The target is an HPt domain-containing protein from Bacteroidota, and the binder is a 71-residue minibinder.

Target sequence: MEQPNLNYIKELSGGDAGFEKKLIGVVQTELPQEIAEYEGNMNDSAFAKAAENVHKIKHKLGIVGLEKGYELAIAYEDELKEGKSTLKEEFDSILTAVIHFIKDL

Starting binder sequence: NNYIKLSEKEIDIIVKKGEKGMKEILKELGPEAAKSPQIQLLFELMSKMLRRGVAPAKVKEHYYRLEGFLQ

A model of the two together, with the target as the first chain:
Amino acid sequence: MEQPNLNYIKELSGGDAGFEKKLIGVVQTELPQEIAEYEGNMNDSAFAKAAENVHKIKHKLGIVGLEKGYELAIAYEDELKEGKSTLKEEFDSILTAVIHFIKDL
Amino acid sequence: NNYIKLSEKEIDIIVKKGEKGMKEILKELGPEAAKSPQIQLLFELMSKMLRRGVAPAKVKEHYYRLEGFLQ
């Protein structure tokens, strides 16, 4: 199954370790806050606001190598804008995997 | 949103001309754009990819993914 990884970050960085750390740092700083806001908006049933959170989160998923997770997040963002949340459980499990991944970096 | 968004035409100039294209776009955007950490990072990454010989179409694809990431 698809696993978070640094392959894309390494590709973008072209072997520059300082640049790699900078990109990793952006994910580590921003993603936990974006997830917390997403969770708060979902708890409030503020699905339009949650879709805005998913929009930012999906780009972090892509950067950490989750191509299928990125595609899922596109569909989830769209359905949240329509007031549906059928993909929530699958999306949340991806978030759990990513949070564990960035903690170990 | 204070995010600086480049048009497809501007991105095409950058991937075609490389650093010369980046200077042209920065001149059009003005001195505040040159200070933007987001623009600096994007241009540095695109420059690295072009120097490594990454195809212009692929660099453009990476730009759009990076643009979303850096918002």

Every structure and every outcome described here is computed, not measured, so all that is said about binding is a prediction.

The first round tests F69Y against the starting design, which serves as the reference, and the mutation is inferior by the score. Position 69 lies in the binder's helix 5, where Phe69 packs against the target's Val26, Val27, His59, Lys60 and Ile63. Tyr69 keeps His59 and Ile63, picks up Tyr8 and Gly62, and makes a hydrogen bond from its backbone to Lys60, but it loses both valines. A likely reason is that the added hydroxyl brings polarity to a mostly greasy site. The reference keeps Phe69.

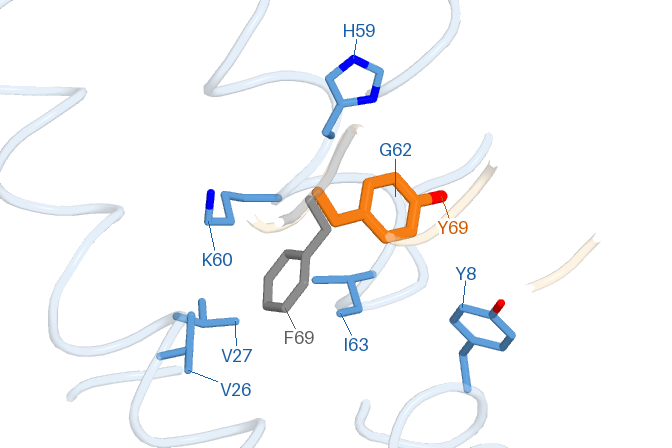
Close-up of F69Y, with the old side chain in gray, the new one in orange and target residues including Val26, Val27, His59, Lys60 and Ile63 in blue. Dashes in these pictures mark polar contacts in a single prediction; the description keeps to bonds found in a majority of the models.

F69W goes to the same position, and by the score it is level with the reference, which stays as it is. Trp69 packs on the target's Leu23, Lys60 and Ile63, giving up Val26, Val27 and His59, and its backbone bonds to Lys60. Elsewhere, the binder's Arg65 loses its side-chain hydrogen bond to the backbone of the target's Gly62. Tryptophan is still large, aromatic and mostly nonpolar, which may be why it holds its own where tyrosine does not, even though both lose the valines.

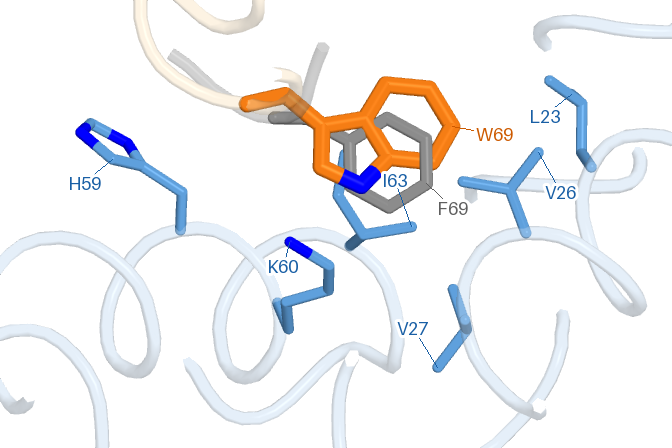
Close-up of F69W beside the target's Leu23, Val26, Val27, His59, Lys60 and Ile63.

The next round moves to helix 4 with L41W, which is inferior by the score. In the reference, Leu41 packs on the target's Phe19. Trp41 keeps that contact and adds Lys22 and Leu23, so a simple tally of neighbors would have favored it. The side chain may be bulkier than this spot comfortably takes, though the contacts themselves do not show a penalty. Leu41 remains.

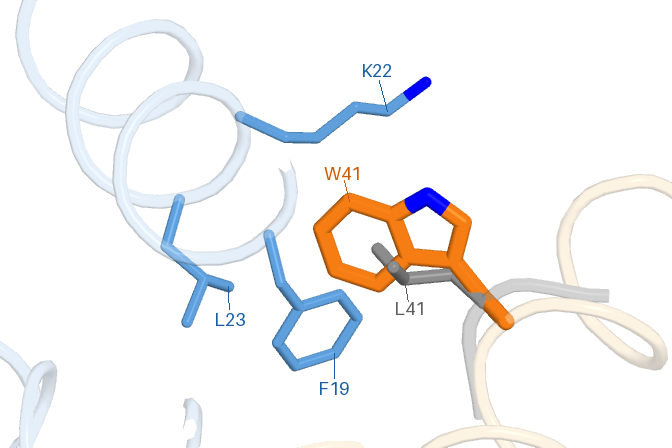
Close-up of L41W, drawn with the target's Phe19, Lys22 and Leu23.

H62F, back in helix 5, is also inferior by the score. His62 hydrogen-bonds to the target's Tyr8 and packs on Tyr8 and Leu12. The model does not settle on a reliable position for Phe62, so its new contacts cannot be read. What is certain is that phenylalanine has no polar side-chain group with which to replace the bond to Tyr8, and that is a plausible reason for the drop. The reference keeps His62.

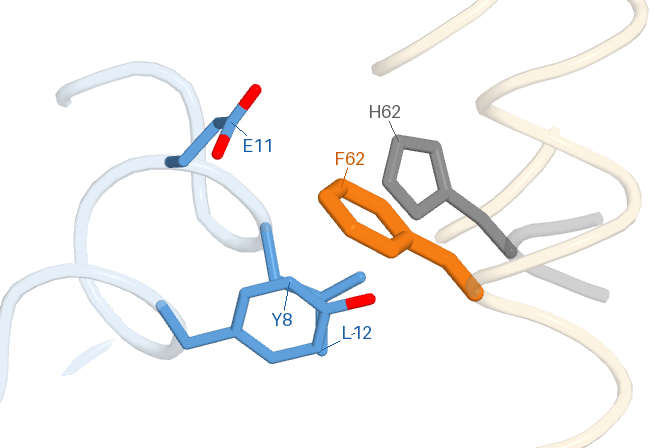
Close-up of H62F near the target's Tyr8, Glu11 and Leu12.

With H62M the same position receives a flexible, nonpolar side chain, and again the result is inferior by the score. Met62 packs on the target's Glu11 and Leu12 but has no contact with Tyr8, neither the hydrogen bond nor the packing. Two neighbors on the binder suffer as well: Arg65 loses its bond to the backbone of Gly62, and Leu66 comes away from Leu12. As with phenylalanine, the loss of a polar partner for Tyr8 probably matters. His62 stays in the reference.

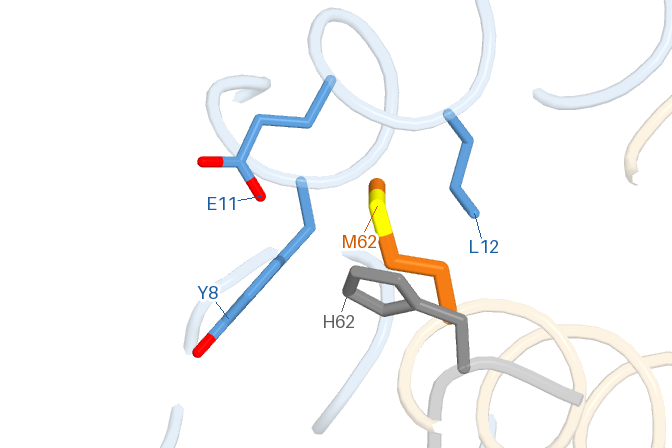
Close-up of H62M near the target's Tyr8, Glu11 and Leu12.

E44F, in helix 4, is inferior by the score. Both Glu44 and Phe44 pack on the target's Phe19, so the direct contact survives the change. The losses are around it: the binder's Leu45 no longer packs on Phe19, Lys48 loses its salt bridge with the target's Asp16, and Arg65 loses its bond to the backbone of Gly62. One reading is that the large new ring crowds its neighbors around Phe19. The reference retains Glu44.

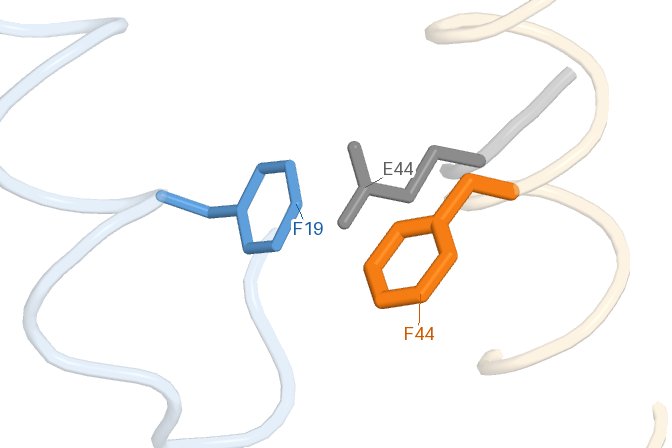
Close-up of E44F against the target's Phe19.

L41F returns to position 41 with a ring smaller than tryptophan's, and it is neither superior nor inferior by the score. Phe41 packs on the target's Phe19, as Leu41 does, and also reaches Leu23. Nearby, the backbone of the binder's Arg65 gains a hydrogen bond to His59, and Leu66 gains packing on Ile63. These extra contacts bring no predicted benefit. Leucine and phenylalanine are both nonpolar and of moderate size, which may be what the position needs. The reference is unchanged.

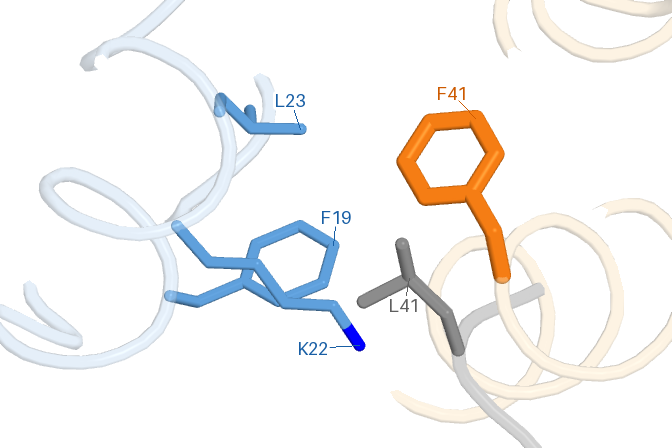
Close-up of L41F, drawn with the target's Phe19, Lys22 and Leu23.

L45P is inferior by the score. Leu45 sits in helix 4 and packs on the target's Leu12 and Phe19, whereas Pro45 touches only Phe19. The binder's Lys48 gains a side-chain bond to the backbone of Ser13, but Arg52 loses both its bond to the backbone of Glu11 and its packing on Gly14, and Leu66 loses Leu12. Proline fits poorly within a helix, so a disturbed helix 4 is a reasonable explanation for losses this widespread. Leu45 stays.

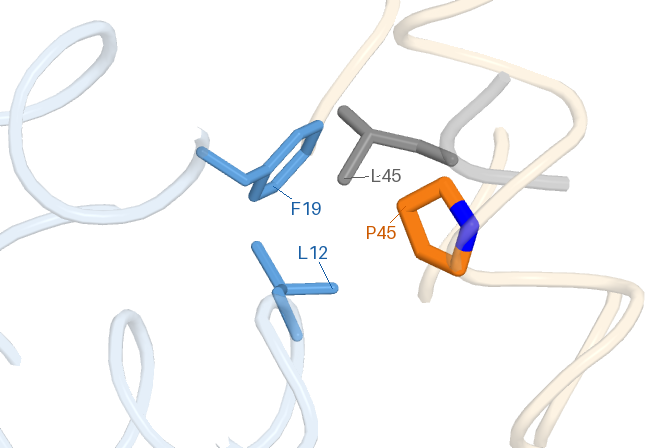
Close-up of L45P next to the target's Leu12 and Phe19.

Q71M changes the binder's last residue, which lies in a loop, and it is far superior by the score. Yet neither Gln71 nor Met71 has a steady contact with the target. Elsewhere, the binder's Met49 now packs on Leu12, while Arg65 loses its bond to the backbone of Gly62. One contact gained and one lost do not account for so large a predicted gain, and its cause remains open. Met71 joins the reference.

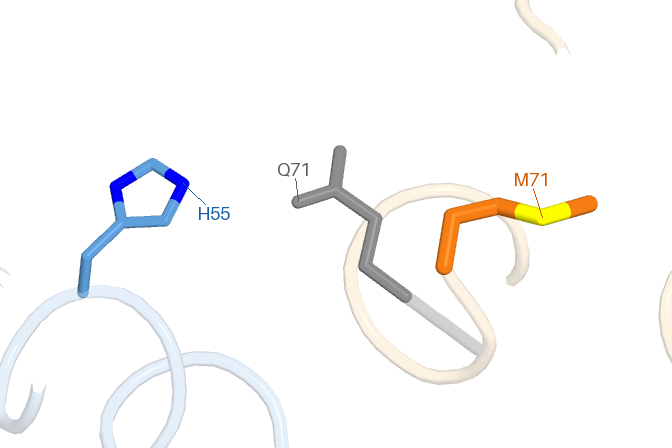
Close-up of Q71M, with the target's His55 drawn.

F69L, tested on this new reference, is inferior by the score. Phe69 now packs on the target's Leu23 as well as Val26, Val27, His59, Lys60 and Ile63. Leu69 keeps only Val26, Lys60 and Ile63, though its backbone gains a hydrogen bond to Lys60. The binder's Leu45 gains Leu12 while Leu66 loses it, and Glu44 ends up close to Asp16, which carries the same charge. Leucine is greasy but smaller and not aromatic, so it probably fills the site less well. Phe69 is kept.

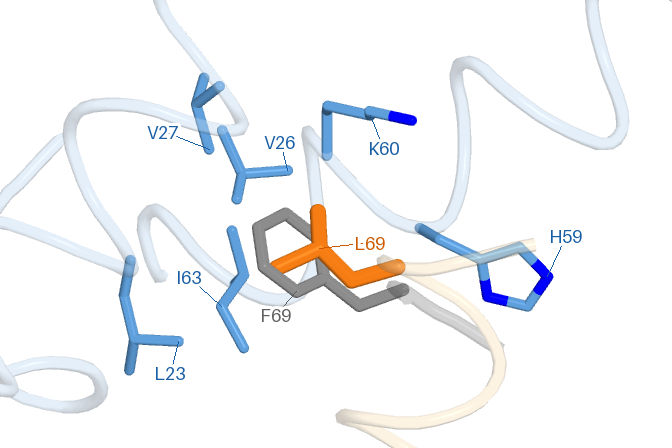
Close-up of F69L beside the target's Leu23, Val26, Val27, His59, Lys60 and Ile63.

R52Y, in helix 4, is far inferior by the score. The side chain of Arg52 hydrogen-bonds to the backbone of the target's Glu11 and packs on Gly14. Tyr52 is not placed reliably by the model, so no replacement contact can be claimed. Tyrosine lacks arginine's long, positively charged side chain, and the loss of that reach and charge is the likeliest explanation. Arg52 stays in the reference.

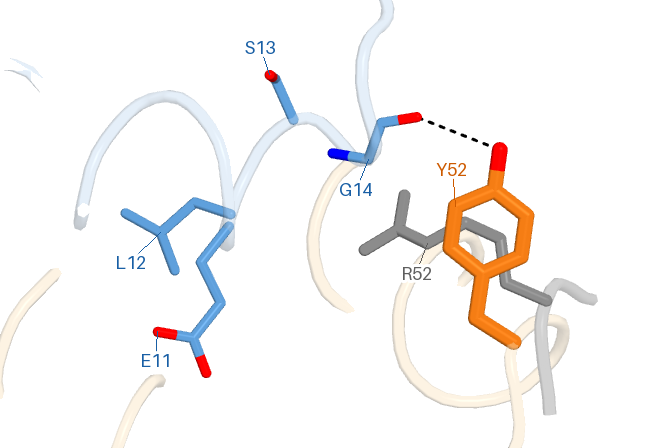
Close-up of R52Y by the target's Glu11, Leu12, Ser13 and Gly14.

K48E reverses the charge at another helix 4 position, and it is superior by the score. In the current reference Lys48 packs on the target's Phe19, without the steady salt bridge to Asp16 seen in the starting design. Glu48 also packs on Phe19. Placing a negative charge in the neighborhood of Asp16 would not normally look attractive, and the contacts do not explain the gain. Glu48 becomes part of the reference.

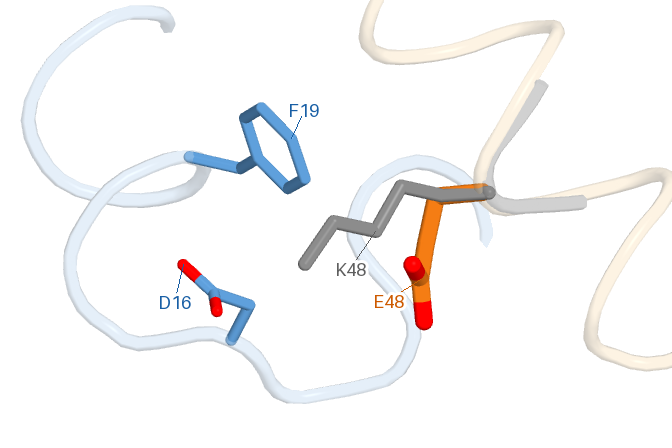
Close-up of K48E near the target's Asp16 and Phe19.

H62N is level with the reference by the score. Asn62 keeps the hydrogen bond to the target's Tyr8 and the packing on Leu12, losing only the packing on Tyr8. Elsewhere, the binder's Lys58 gains a salt bridge with Glu11, and Met49 loses Leu12. Asparagine is smaller than histidine but still polar, which fits the idea that a partner for Tyr8 counts for more here than bulk. His62 remains in the reference.

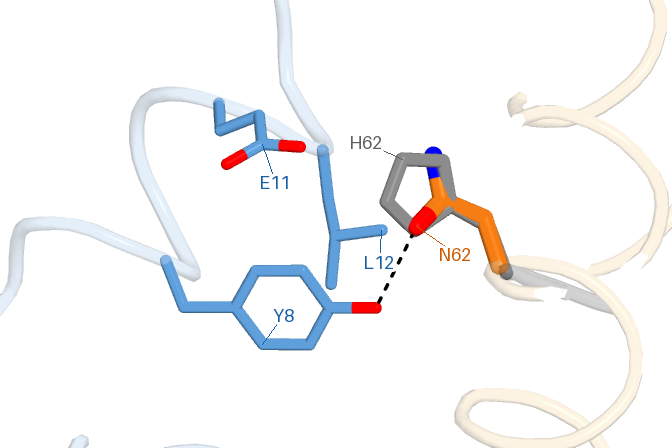
Close-up of H62N near the target's Tyr8, Glu11 and Leu12.

L41V + R65F + F69A makes three changes at once and is far inferior by the score. In the reference, Leu41 packs on the target's Phe19 and Lys22, Arg65 packs on Tyr8 and forms a salt bridge with Glu67, and Phe69 fills its site among Leu23, Val26, Val27, His59, Lys60 and Ile63. None of the three new side chains has a dependable position in the model. The set removes a positive charge and shrinks two nonpolar side chains, which probably weakens the predicted interface, but the round cannot apportion the damage. All three mutations are dropped.

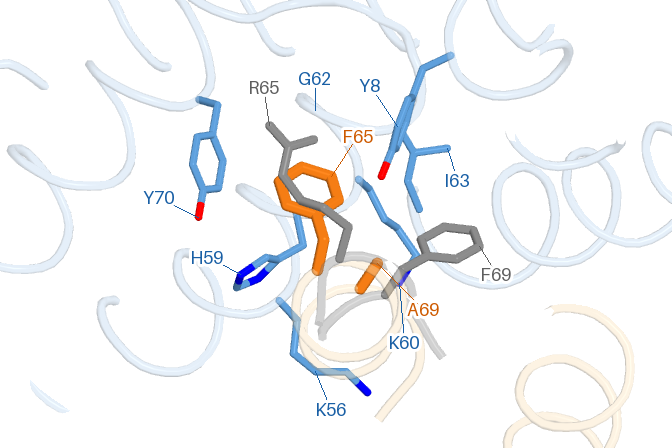
Close-up of the R65F and F69A changes, drawn with target residues including Tyr8, His59, Lys60, Gly62 and Ile63.

G68A, in helix 5, is level with the reference by the score. Gly68 makes only marginal contact with the target's His59, while Ala68 packs on it. The binder's Arg65 regains its bond to the backbone of Gly62, but Phe69 gives up His59. The added methyl group is small, so a small effect is unsurprising. Gly68 stays for now.

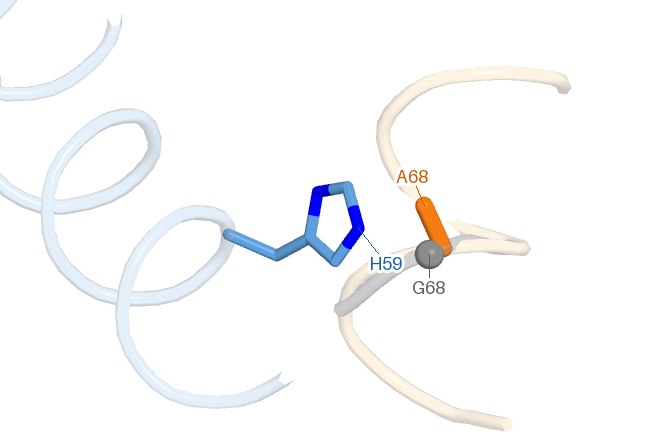
Close-up of G68A against the target's His59.

L45M + E48L + G68A is superior by the score. Met45 packs on the target's Leu12 and Phe19, where Leu45 had Phe19 and Leu23. Leu48 keeps Phe19 and adds Ser13 and Asp16, and Ala68 packs on His59. The side chain of Arg52 also bonds to the backbone of Ser13, and Arg65 to that of Gly62. Against this, Leu66 loses Leu12, Phe69 loses Leu23, and Glu44 sits near the like-charged Asp16. Replacing Glu48 takes one negative charge away from Asp16, which may help. G68A alone is level, but nothing separates L45M from E48L, so the credit stays with the set. All three enter the reference.

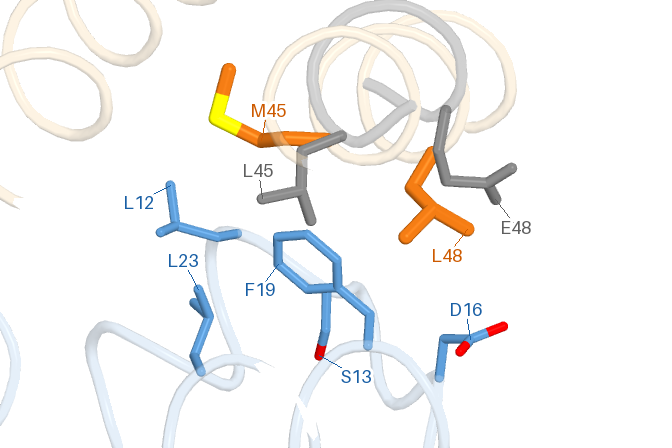
Close-up of the L45M and E48L changes with the target's Leu12, Ser13, Asp16, Phe19 and Leu23.

L41I + H62A + L66N is far inferior by the score. Ile41 keeps the packing on the target's Phe19 and Lys22. Ala62 loses the hydrogen bond to Tyr8 and only grazes Leu12, while Asn66 gives up Leu23 for a hydrogen bond to Tyr8. Arg65 again loses its bond to the backbone of Gly62. The small, nonpolar Ala62 cannot supply what His62 did, a likely contributor, but the three effects cannot be separated. The reference stands.

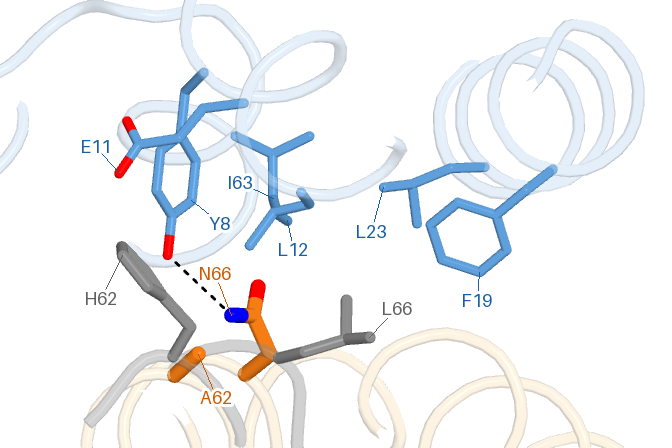
Close-up of the H62A and L66N changes, drawn with target residues including Tyr8, Leu12, Phe19 and Leu23.

The best design overall is therefore the one set by L45M + E48L + G68A. It differs from the starting design by L45M + K48L + G68A + Q71M, and it is far superior to it by the score.

Final binder sequence: NNYIKLSEKEIDIIVKKGEKGMKEILKELGPEAAKSPQIQLLFEMMSLMLRRGVAPAKVKEHYYRLEAFLM

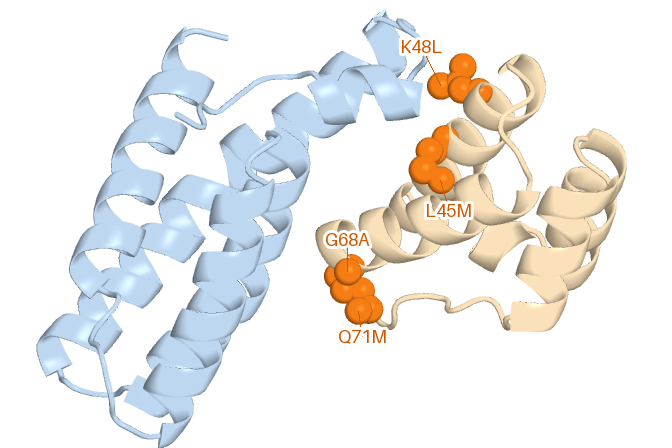
The whole final complex, with the target in pale blue, the binder in pale orange and the side chains that differ from the start as orange spheres.

For this target, the predictions favor a binder that presents two helices with distinct jobs. On helix 5, position 69 wants a large, nonpolar aromatic side chain for the site formed by the target's Val26, Val27, His59, Lys60 and Ile63: phenylalanine and tryptophan are level, while tyrosine and leucine are inferior. Position 62 wants a polar side chain that can hydrogen-bond to Tyr8, as histidine and asparagine do; phenylalanine and methionine fall short. Arg65 is worth keeping for Tyr8 and Glu67, and Leu66 for its nonpolar contact, but both were changed only within losing sets, so that advice is tentative.

On helix 4, Arg52 looks hard to replace, given its bonds to the target's backbone at Glu11 and Ser13. Position 41 suits leucine or phenylalanine against Phe19, with tryptophan predicted to be worse; valine and isoleucine appear only in losing sets. Glu44 is better left than exchanged for phenylalanine. Position 45 should avoid proline, and methionine is acceptable there within the winning set. At position 48, glutamate improves on lysine, and leucine does well in that same set, so a positive charge facing Asp16 is not required. Position 68 tolerates glycine or alanine.

Methionine at position 71 brings a large predicted gain without a visible contact to explain it, so it is worth keeping but not worth building a rule on. More broadly, added contacts are no guarantee of a better outcome, as L41W shows.